The target was the DUF3085 domain-containing protein from Pectobacterium.

Target sequence: MIRLNKMELSDLSLSDYSVSSMTLSADHKTITLHADGATLFSINEMGDIFDSCDLIIESPNEIKISLYDHEEKKWMDNTVGDVLKDVCELLIDDDIFLRGFGLNTGMWMEIKILKPTDVTAILN

Starting minibinder sequence: SSERRRLRRRLREKLRMAMVLYKRLQSGEIDPNHLDIIEETLEDAIELIRALGVDEELEEEVEARLRYIRRLQQ

Folding the sequences together gives this model.
């Protein structure tokens, strides 16, 4: 088990793994994403492989979920309520961007999580 | 420098993302969303390669893959 703080997350990749769940707590303050693996590049350029990842995001100002419309070449709101199947790109900065394909639509999907107060990952 | 380290990490992520999506394409899972995203990912990688000043061989390889993806979109 390894616990990563925000500064350590830049070396984390979820691109080869599936999302098994993504939940928002009842008080809307905690987002928890569970992936069935992770690769961490901080020690080994080839990457260290883990069997699971919990990405825990605290108190975001806003969560924006968008689907990419290939026909119109533009982003649209996630009114159909799709969820991430995978995380092909993870960007951790002041805001968090999760990009992957939607489980139900197969459309390219982006979840923007704005200005969280804390971000941690637990790797097993 | 720290900026060069950041750009290298970004490039590594873009190339891994492109590789993952390319494998899905090669397995016969052709999807217009995949092609659009592979194209954008390869364009981003080229920009990072140019910013890092890495050798022309890598840039040419990525450009060739980008041309191939664009042909599939035709």
């Amino acid at each position: 088990m390894i616990r990563l703080n925000k500064m350590e997350l830049s070396d984390l990749s979820l691109s080869d793994y599936s999302v098994s769940s993504m939940t928002l707590s009842a008080d809307h303050k905690t987002i928890t994403l569970h992936a069935d693996g992770a690769t961490l590049f901080s020690i080994n350029e080839m990457g260290d492989i883990f069997d699971s990842c919990d990405l825990i995001i605290e108190s975001p100002n806003e969560i924006k979920i968008s689907l990419y419309d290939h026909e119109e070449k533009k982003w649209m709101d996630n009114t159909v309520g799709d969820v991430l199947k995978d995380v092909c790109e993870l960007l951790i900065d002041d805001d968090i961007f999760l990009r992957g394909f939607g489980l139900n639509t197969g459309m390219w999907m982006e979840i923007k999580i704005l200005k969280p107060t804390d971000v941690t990952a637990i790797l097993n | 420098s720290s900026e060069r380290r950041r750009l290298r990490r970004r490039l590594r992520e873009k190339l891994r993302m492109a590789m993952v999506l390319y494998k899905r394409l090669q397995s016969g899972e052709i999807d217009p969303n995949h092609l659009d995203i592979i194209e954008e990912t390869l364009e981003d990688a080229i920009e990072l390669i140019r910013a890092l000043g890495v050798d022309e061989e890598l840039e040419e390889e990525v450009e060739a893959r980008l041309r191939y993806i664009r042909r599939l979109q035709q």

All structures and binding outcomes described here were computed predictions, not measurements.

## Mutant 1: R9D, K14R, M17I

In the binder's first helix, Arg9 hydrogen-bonded to target Ser10, Lys14 formed a salt bridge with target Glu89, and Met17 lay against target Cys88, Glu89 and Trp108. Together, R9D, K14R and M17I were predicted to diminish binding, and the starting design remained the running best. The mutant could not be placed reliably, so no contacts explained the loss.

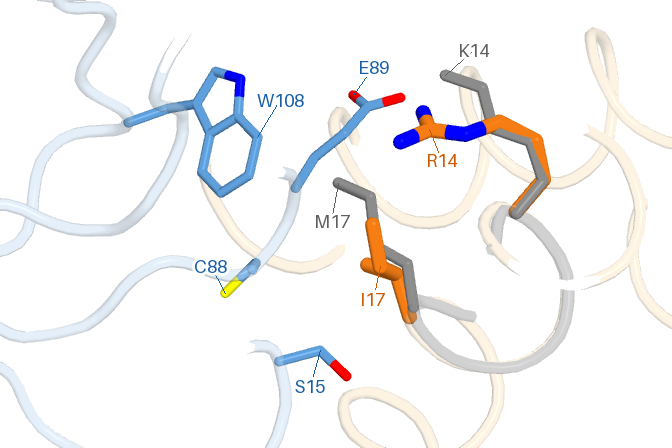
M17I and K14R laid onto the earlier design's pose, with old side chains gray, new ones orange, and target Ser15, Cys88, Glu89 and Trp108 blue. Here and below, any dashes link polar atoms that lie close in one sampled model; some don't hold up in repeat predictions, and the text doesn't count them.

## Mutant 2: R9H, N33K

R9H replaced the arginine bonded to target Ser10, and N33K a second-helix asparagine touching target His70. The pair was predicted to boost binding and was carried forward. His9 rested against target Ser10 and hydrogen-bonded to the backbones of Ser10 and Ile92, while Lys33 still touched target His70. Bridging two target segments may have outweighed lost salt bridges to target Asp11 and Asp16, although neither substitution was tested alone.

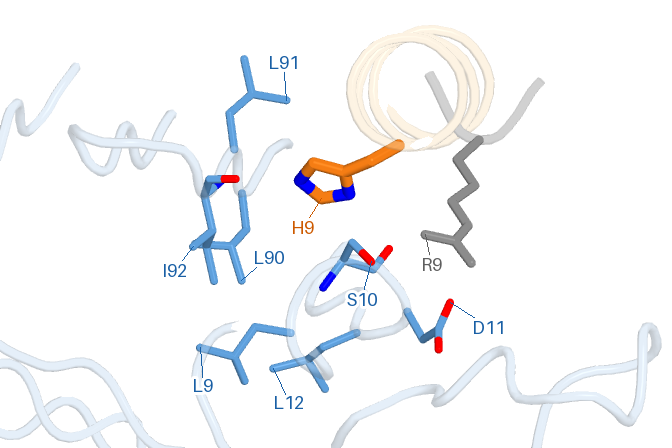
R9H beside target Ser10, Leu91 and Ile92.

## Mutant 3: R5S, E13Y, I37Q

R5S changed an arginine that only grazed the target, E13Y a glutamate hydrogen-bonded to target Ser13 and the Leu90 backbone, and I37Q an isoleucine against target His70 and Trp108. A large predicted loss followed. No dependable arrangement emerged, but the bulky tyrosine may have been unable to reproduce the glutamate's hydrogen bonds.

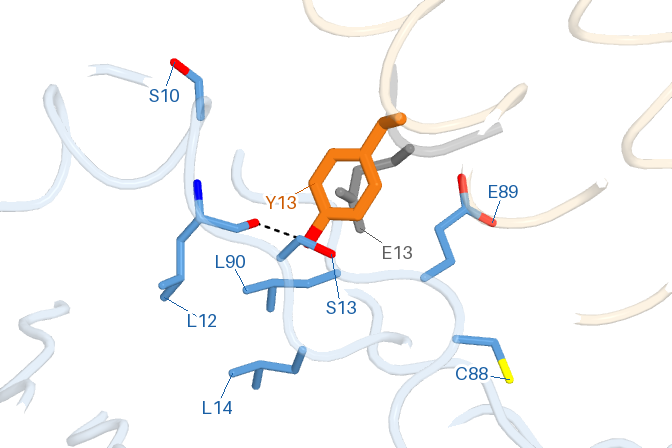
E13Y with target Ser13 and Leu90.

## Mutant 4: K33L

K33L alone replaced the lysine touching target His70. This mutant scored below the running best. Leucine met the same histidine, so the contacts did not explain the difference; a flexible, positive side chain may simply have suited this acidic target better.

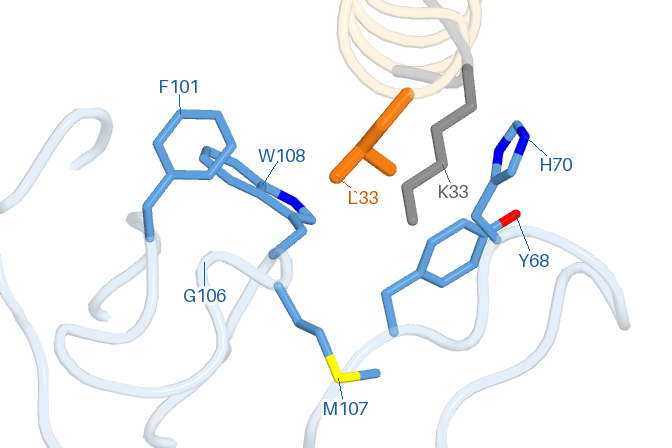
K33L near target Tyr68, His70 and Trp108.

## Mutant 5: H34F

Binder His34, in the second helix, hydrogen-bonded to target His70 and lay against both it and Phe101. H34F was predicted to strengthen binding and joined the running best. Phenylalanine gave up the hydrogen bond but kept both neighbours and reached target Trp108, while binder Ile37 gained contact with target Tyr68. This aromatic patch apparently rewarded nonpolar packing more than a polar bond.

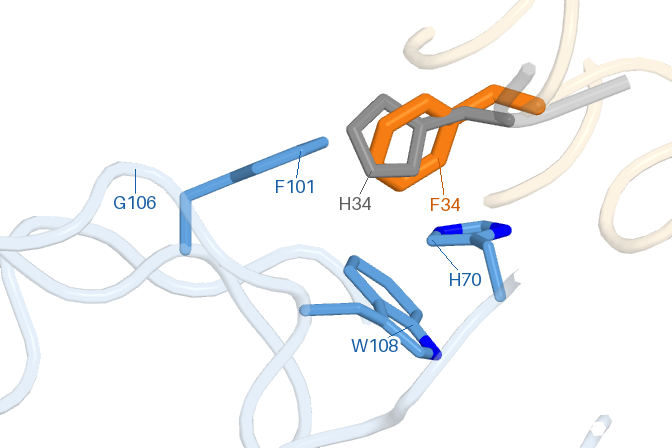
H34F among target His70, Phe101 and Trp108.

## Mutant 6: K14E, I37V

K14E reversed the charge of the lysine paired with target Glu89, and I37V shortened a side chain touching target Tyr68, His70 and Trp108. The combination was computed to be unfavorable. Glu14 now faced the like charge of target Glu89, and Val37 reached only target Trp108. Repulsion was a plausible cause, although the trimmed packing could have contributed.

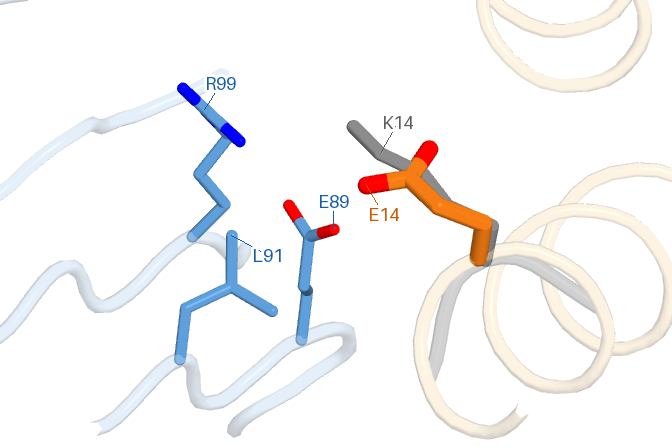
K14E with target Glu89, Leu91 and Arg99.

## Mutant 7: R6K, R12I, V20N

Along the first helix, Arg6 paired with target Asp93, Arg12 engaged the target's Ser10 backbone and Phe41, and Val20 touched target Asp16. R6K, R12I and V20N brought a predicted loss. Lys6 kept the salt bridge without the packing, and Asn20 added a hydrogen bond to target Ser15. That bond perhaps could not compensate for Ile12, which touched target Phe41 but had no side-chain donor for the backbone.

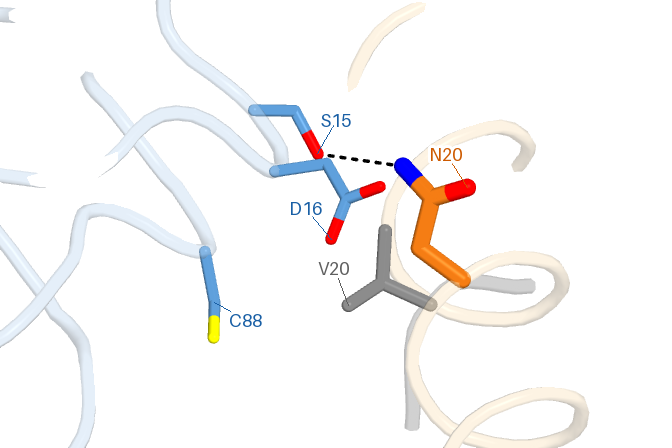
V20N beside target Ser15, Asp16 and Cys88.

## Mutant 8: H9R, R16M, M17K

H9R replaced the bridging histidine, R16M an arginine contacting target Ser13, Ser15 and Phe41, and M17K the methionine against target Cys88, Glu89 and Trp108. The mutant scored far below the running best. Arg9 found other backbone partners but lost target Ile92, and Met16 lost the hydrogen bond to target Ser13. Lys17 paired with target Glu89 yet sat near target Arg99, where repulsion may have offset the new salt bridge.

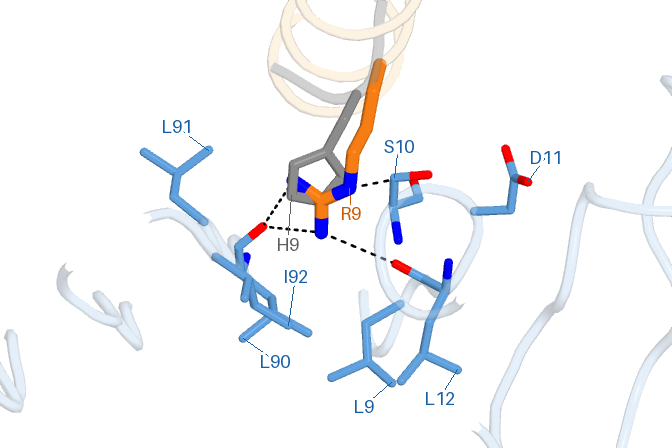
H9R with target Ser10, Leu12, Leu90 and Ile92.

## Mutant 9: R16H, M17F, D36K

R16H and M17F put rings in place of residues facing target Phe41 and Trp108, respectively, while D36K changed an aspartate just brushing target Tyr68, His70 and Lys73. They were predicted to weaken binding sharply. The mutant's placement was uncertain, leaving crowding by Phe17 or repulsion from target Lys73 as conjectures.

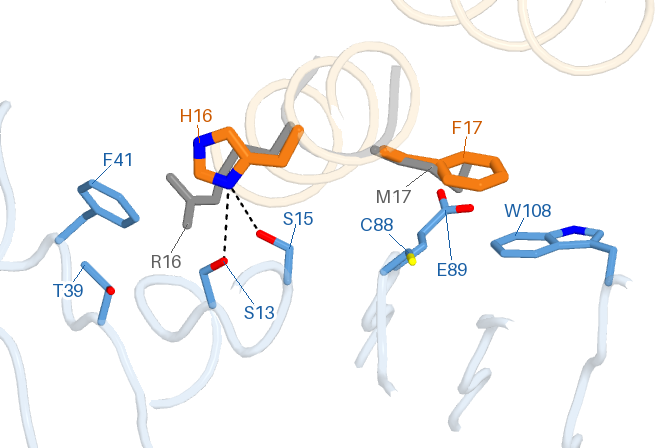
R16H and M17F near target Ser15, Phe41, Cys88 and Trp108.

## Mutant 10: H9R, R16L, V62A

H9R again removed the histidine linking target Ser10 and Ile92, R16L replaced the arginine bonded to target Ser13, and V62A altered a third-helix residue with no lasting target contact. The set was predicted to diminish binding. Arg9 merely touched target Ser10, Leu16 met only target Phe41, and Ala62 stayed unengaged. The missing backbone hydrogen bonds offered one likely explanation.

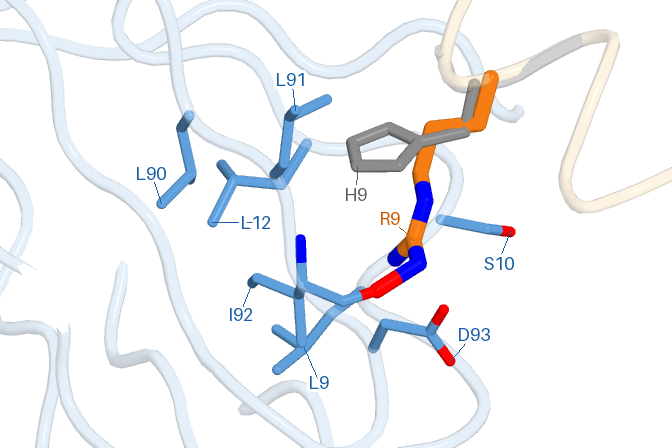
H9R near target Ser10, Ile92 and Asp93.

## Mutant 11: R16L, M17Q, V20I

Binder Arg16 contacted target Ser13, Ser15 and Phe41, Met17 met target Cys88, Glu89 and Trp108, and Val20 touched target Asp16. R16L, M17Q and V20I produced a predicted gain, and all were carried forward. Leu16 retained only target Ser15, Gln17 kept methionine's partners, and Ile20 extended to target Ser15 and Cys88. Binder Arg12 and Glu13 added hydrogen bonds to the target's Leu12 backbone and Ser15, respectively. The helix may have settled more snugly, though no single substitution could be credited.

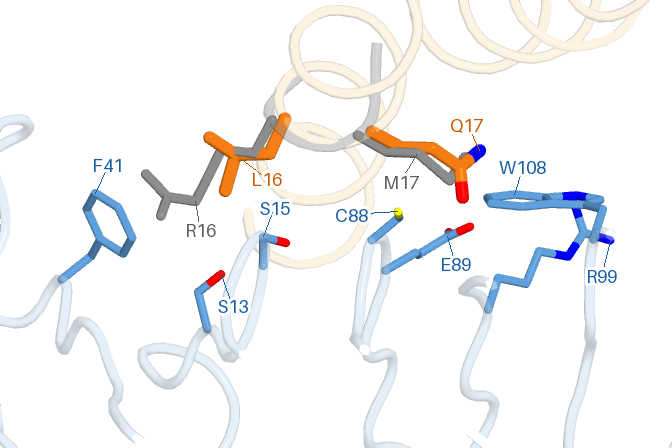
M17Q and R16L with target Ser15, Phe41, Cys88, Glu89 and Trp108.

## Mutant 12: R5D, R12K

Binder Arg5 now hydrogen-bonded to target Ser10 and paired with Asp11, while binder Arg12 bonded to the target backbone at Ser10 and Leu12. R5D with R12K was computed to be strongly unfavorable. Asp5 made no persistent contact, and Lys12 only touched target Phe41. An acid probably suited target Asp11 poorly, and lysine lacked arginine's broad array of hydrogen-bond donors.

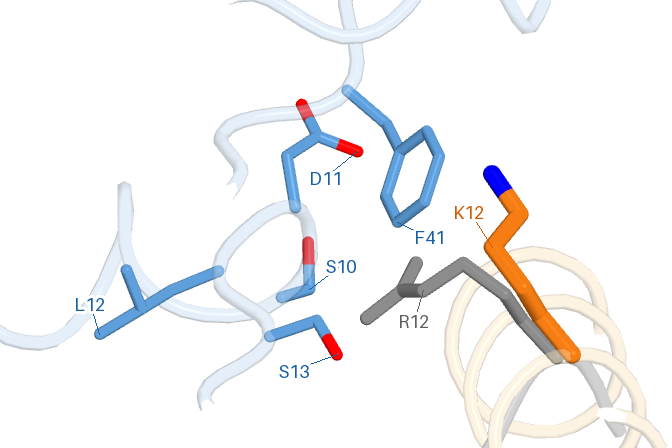
R12K beside target Ser10, Asp11, Leu12 and Phe41.

## Mutant 13: D31G, I37V

D31G changed a loop residue without a regular target partner, and I37V trimmed the isoleucine against target Tyr68, His70 and Trp108. Predicted binding was essentially unchanged, and neither was kept. Val37 lost only target His70. This tolerance suggested that K14E had been the greater liability in mutant 6.

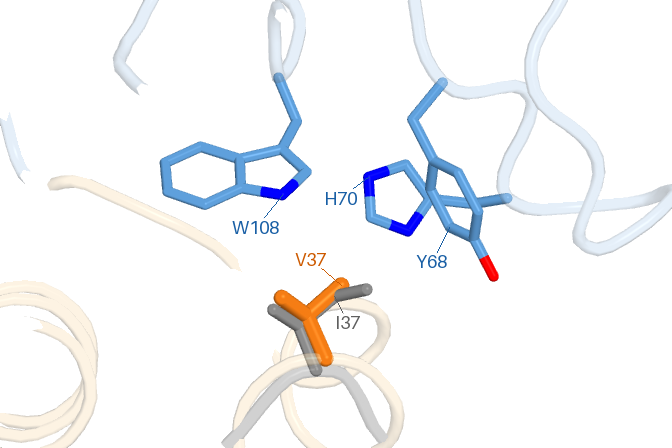
I37V with target Tyr68, His70 and Trp108.

## Mutant 14: E40S

E40S replaced a second-helix glutamate that made no sustained target contact. The mutant scored about level with the running best and was set aside. Ser40 was likewise unengaged, which probably explained the indifference, although binder Asp36 gained a hydrogen bond to target His70.

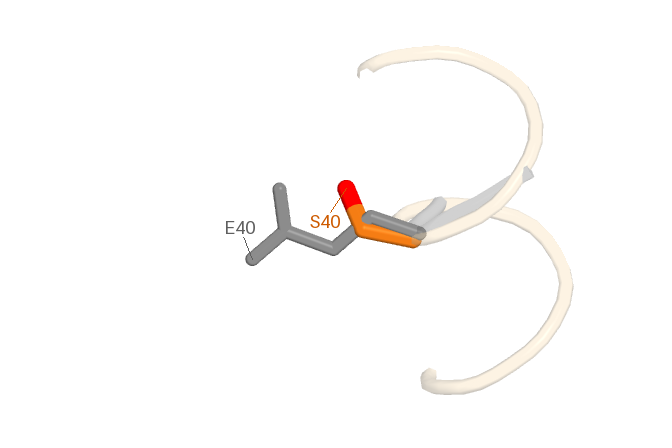
E40S, with no target residue close enough to be drawn.

## Mutant 15: R12K, E13Q, L21I

R12K replaced the backbone-binding arginine, E13Q the glutamate bonded to target Ser13, Ser15 and Leu90, and L21I a leucine against target Phe101 and Trp108. The predicted loss was large. Lys12 only skimmed target Glu45, Gln13 switched to the target backbone at Ser10 and Leu12, and Ile21 lost target Phe101. Though conservative, these substitutions together seemed to disrupt a network dependent on exact charge and shape.

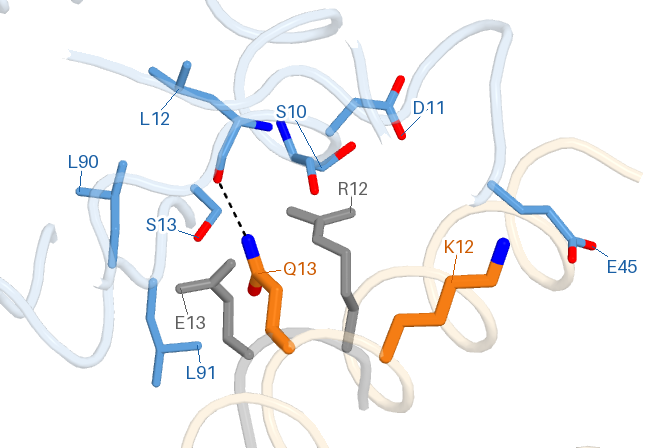
E13Q and R12K near target Ser10, Leu12, Ser13 and Glu45.

## Mutant 16: R5T, R10L, R24E

R5T, R10L and R24E each removed an arginine paired with target acids: Arg5 with Asp11, Arg10 with Asp93, and Arg24 with Asp16 and Asp86. They were predicted to weaken binding greatly. No trustworthy complex was obtained, but forfeiting salt bridges and placing glutamate near two aspartates were plausible causes.

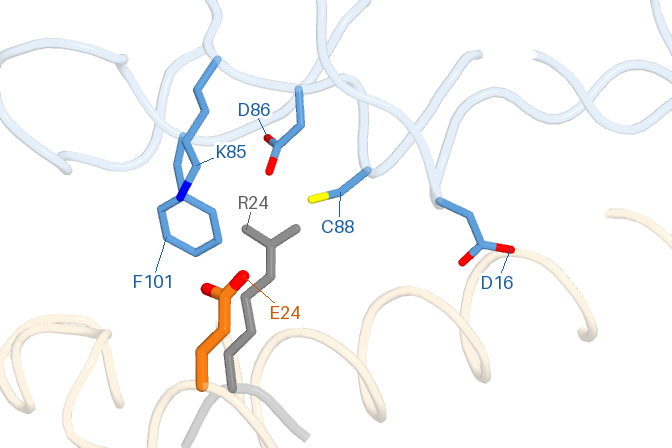
R24E with target Asp16, Asp86 and Phe101.

## The final design

Mutant 11 was the overall best, carrying R9H, R16L, M17Q, V20I, N33K and H34F. It scored far above the starting design, with a confidently predicted interface.

Final sequence: SSERRRLRHRLREKLLQAMILYKRLQSGEIDPKFLDIIEETLEDAIELIRALGVDEELEEEVEARLRYIRRLQQ

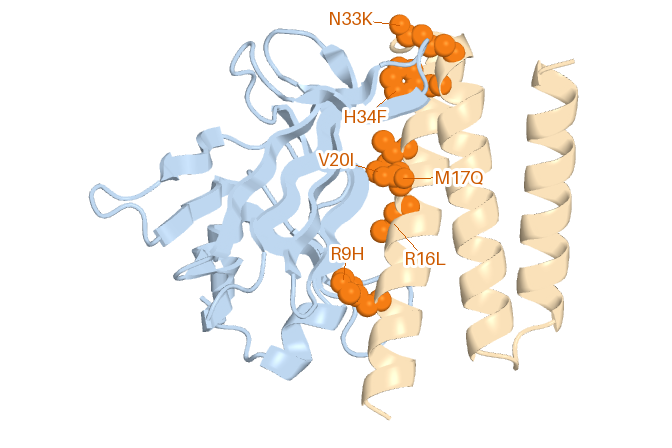
The final complex, with the target pale blue, the binder pale orange and side chains differing from the start as orange spheres.

The predictions favored a first helix presenting positive charges to the target's acids: Arg5 to Asp11, Arg6 and Arg10 to Asp93, Lys14 to Glu89, and Arg24 to Asp16 and Asp86. They also favored hydrogen bonds from binder His9, Arg12 and Glu13 to the target backbone, followed by uncharged packing from binder Leu16, Gln17, Ile20 and Leu21. In the second helix, facing the target's aromatic patch, they preferred phenylalanine to histidine at position 34 and lysine to leucine at 33, and tolerated isoleucine or valine at 37.

The substitutions to avoid, mostly inferred from combinations, were acids at binder positions 5, 9, 14 and 24, replacements of Arg12 or Glu13, and lysine or phenylalanine at 17.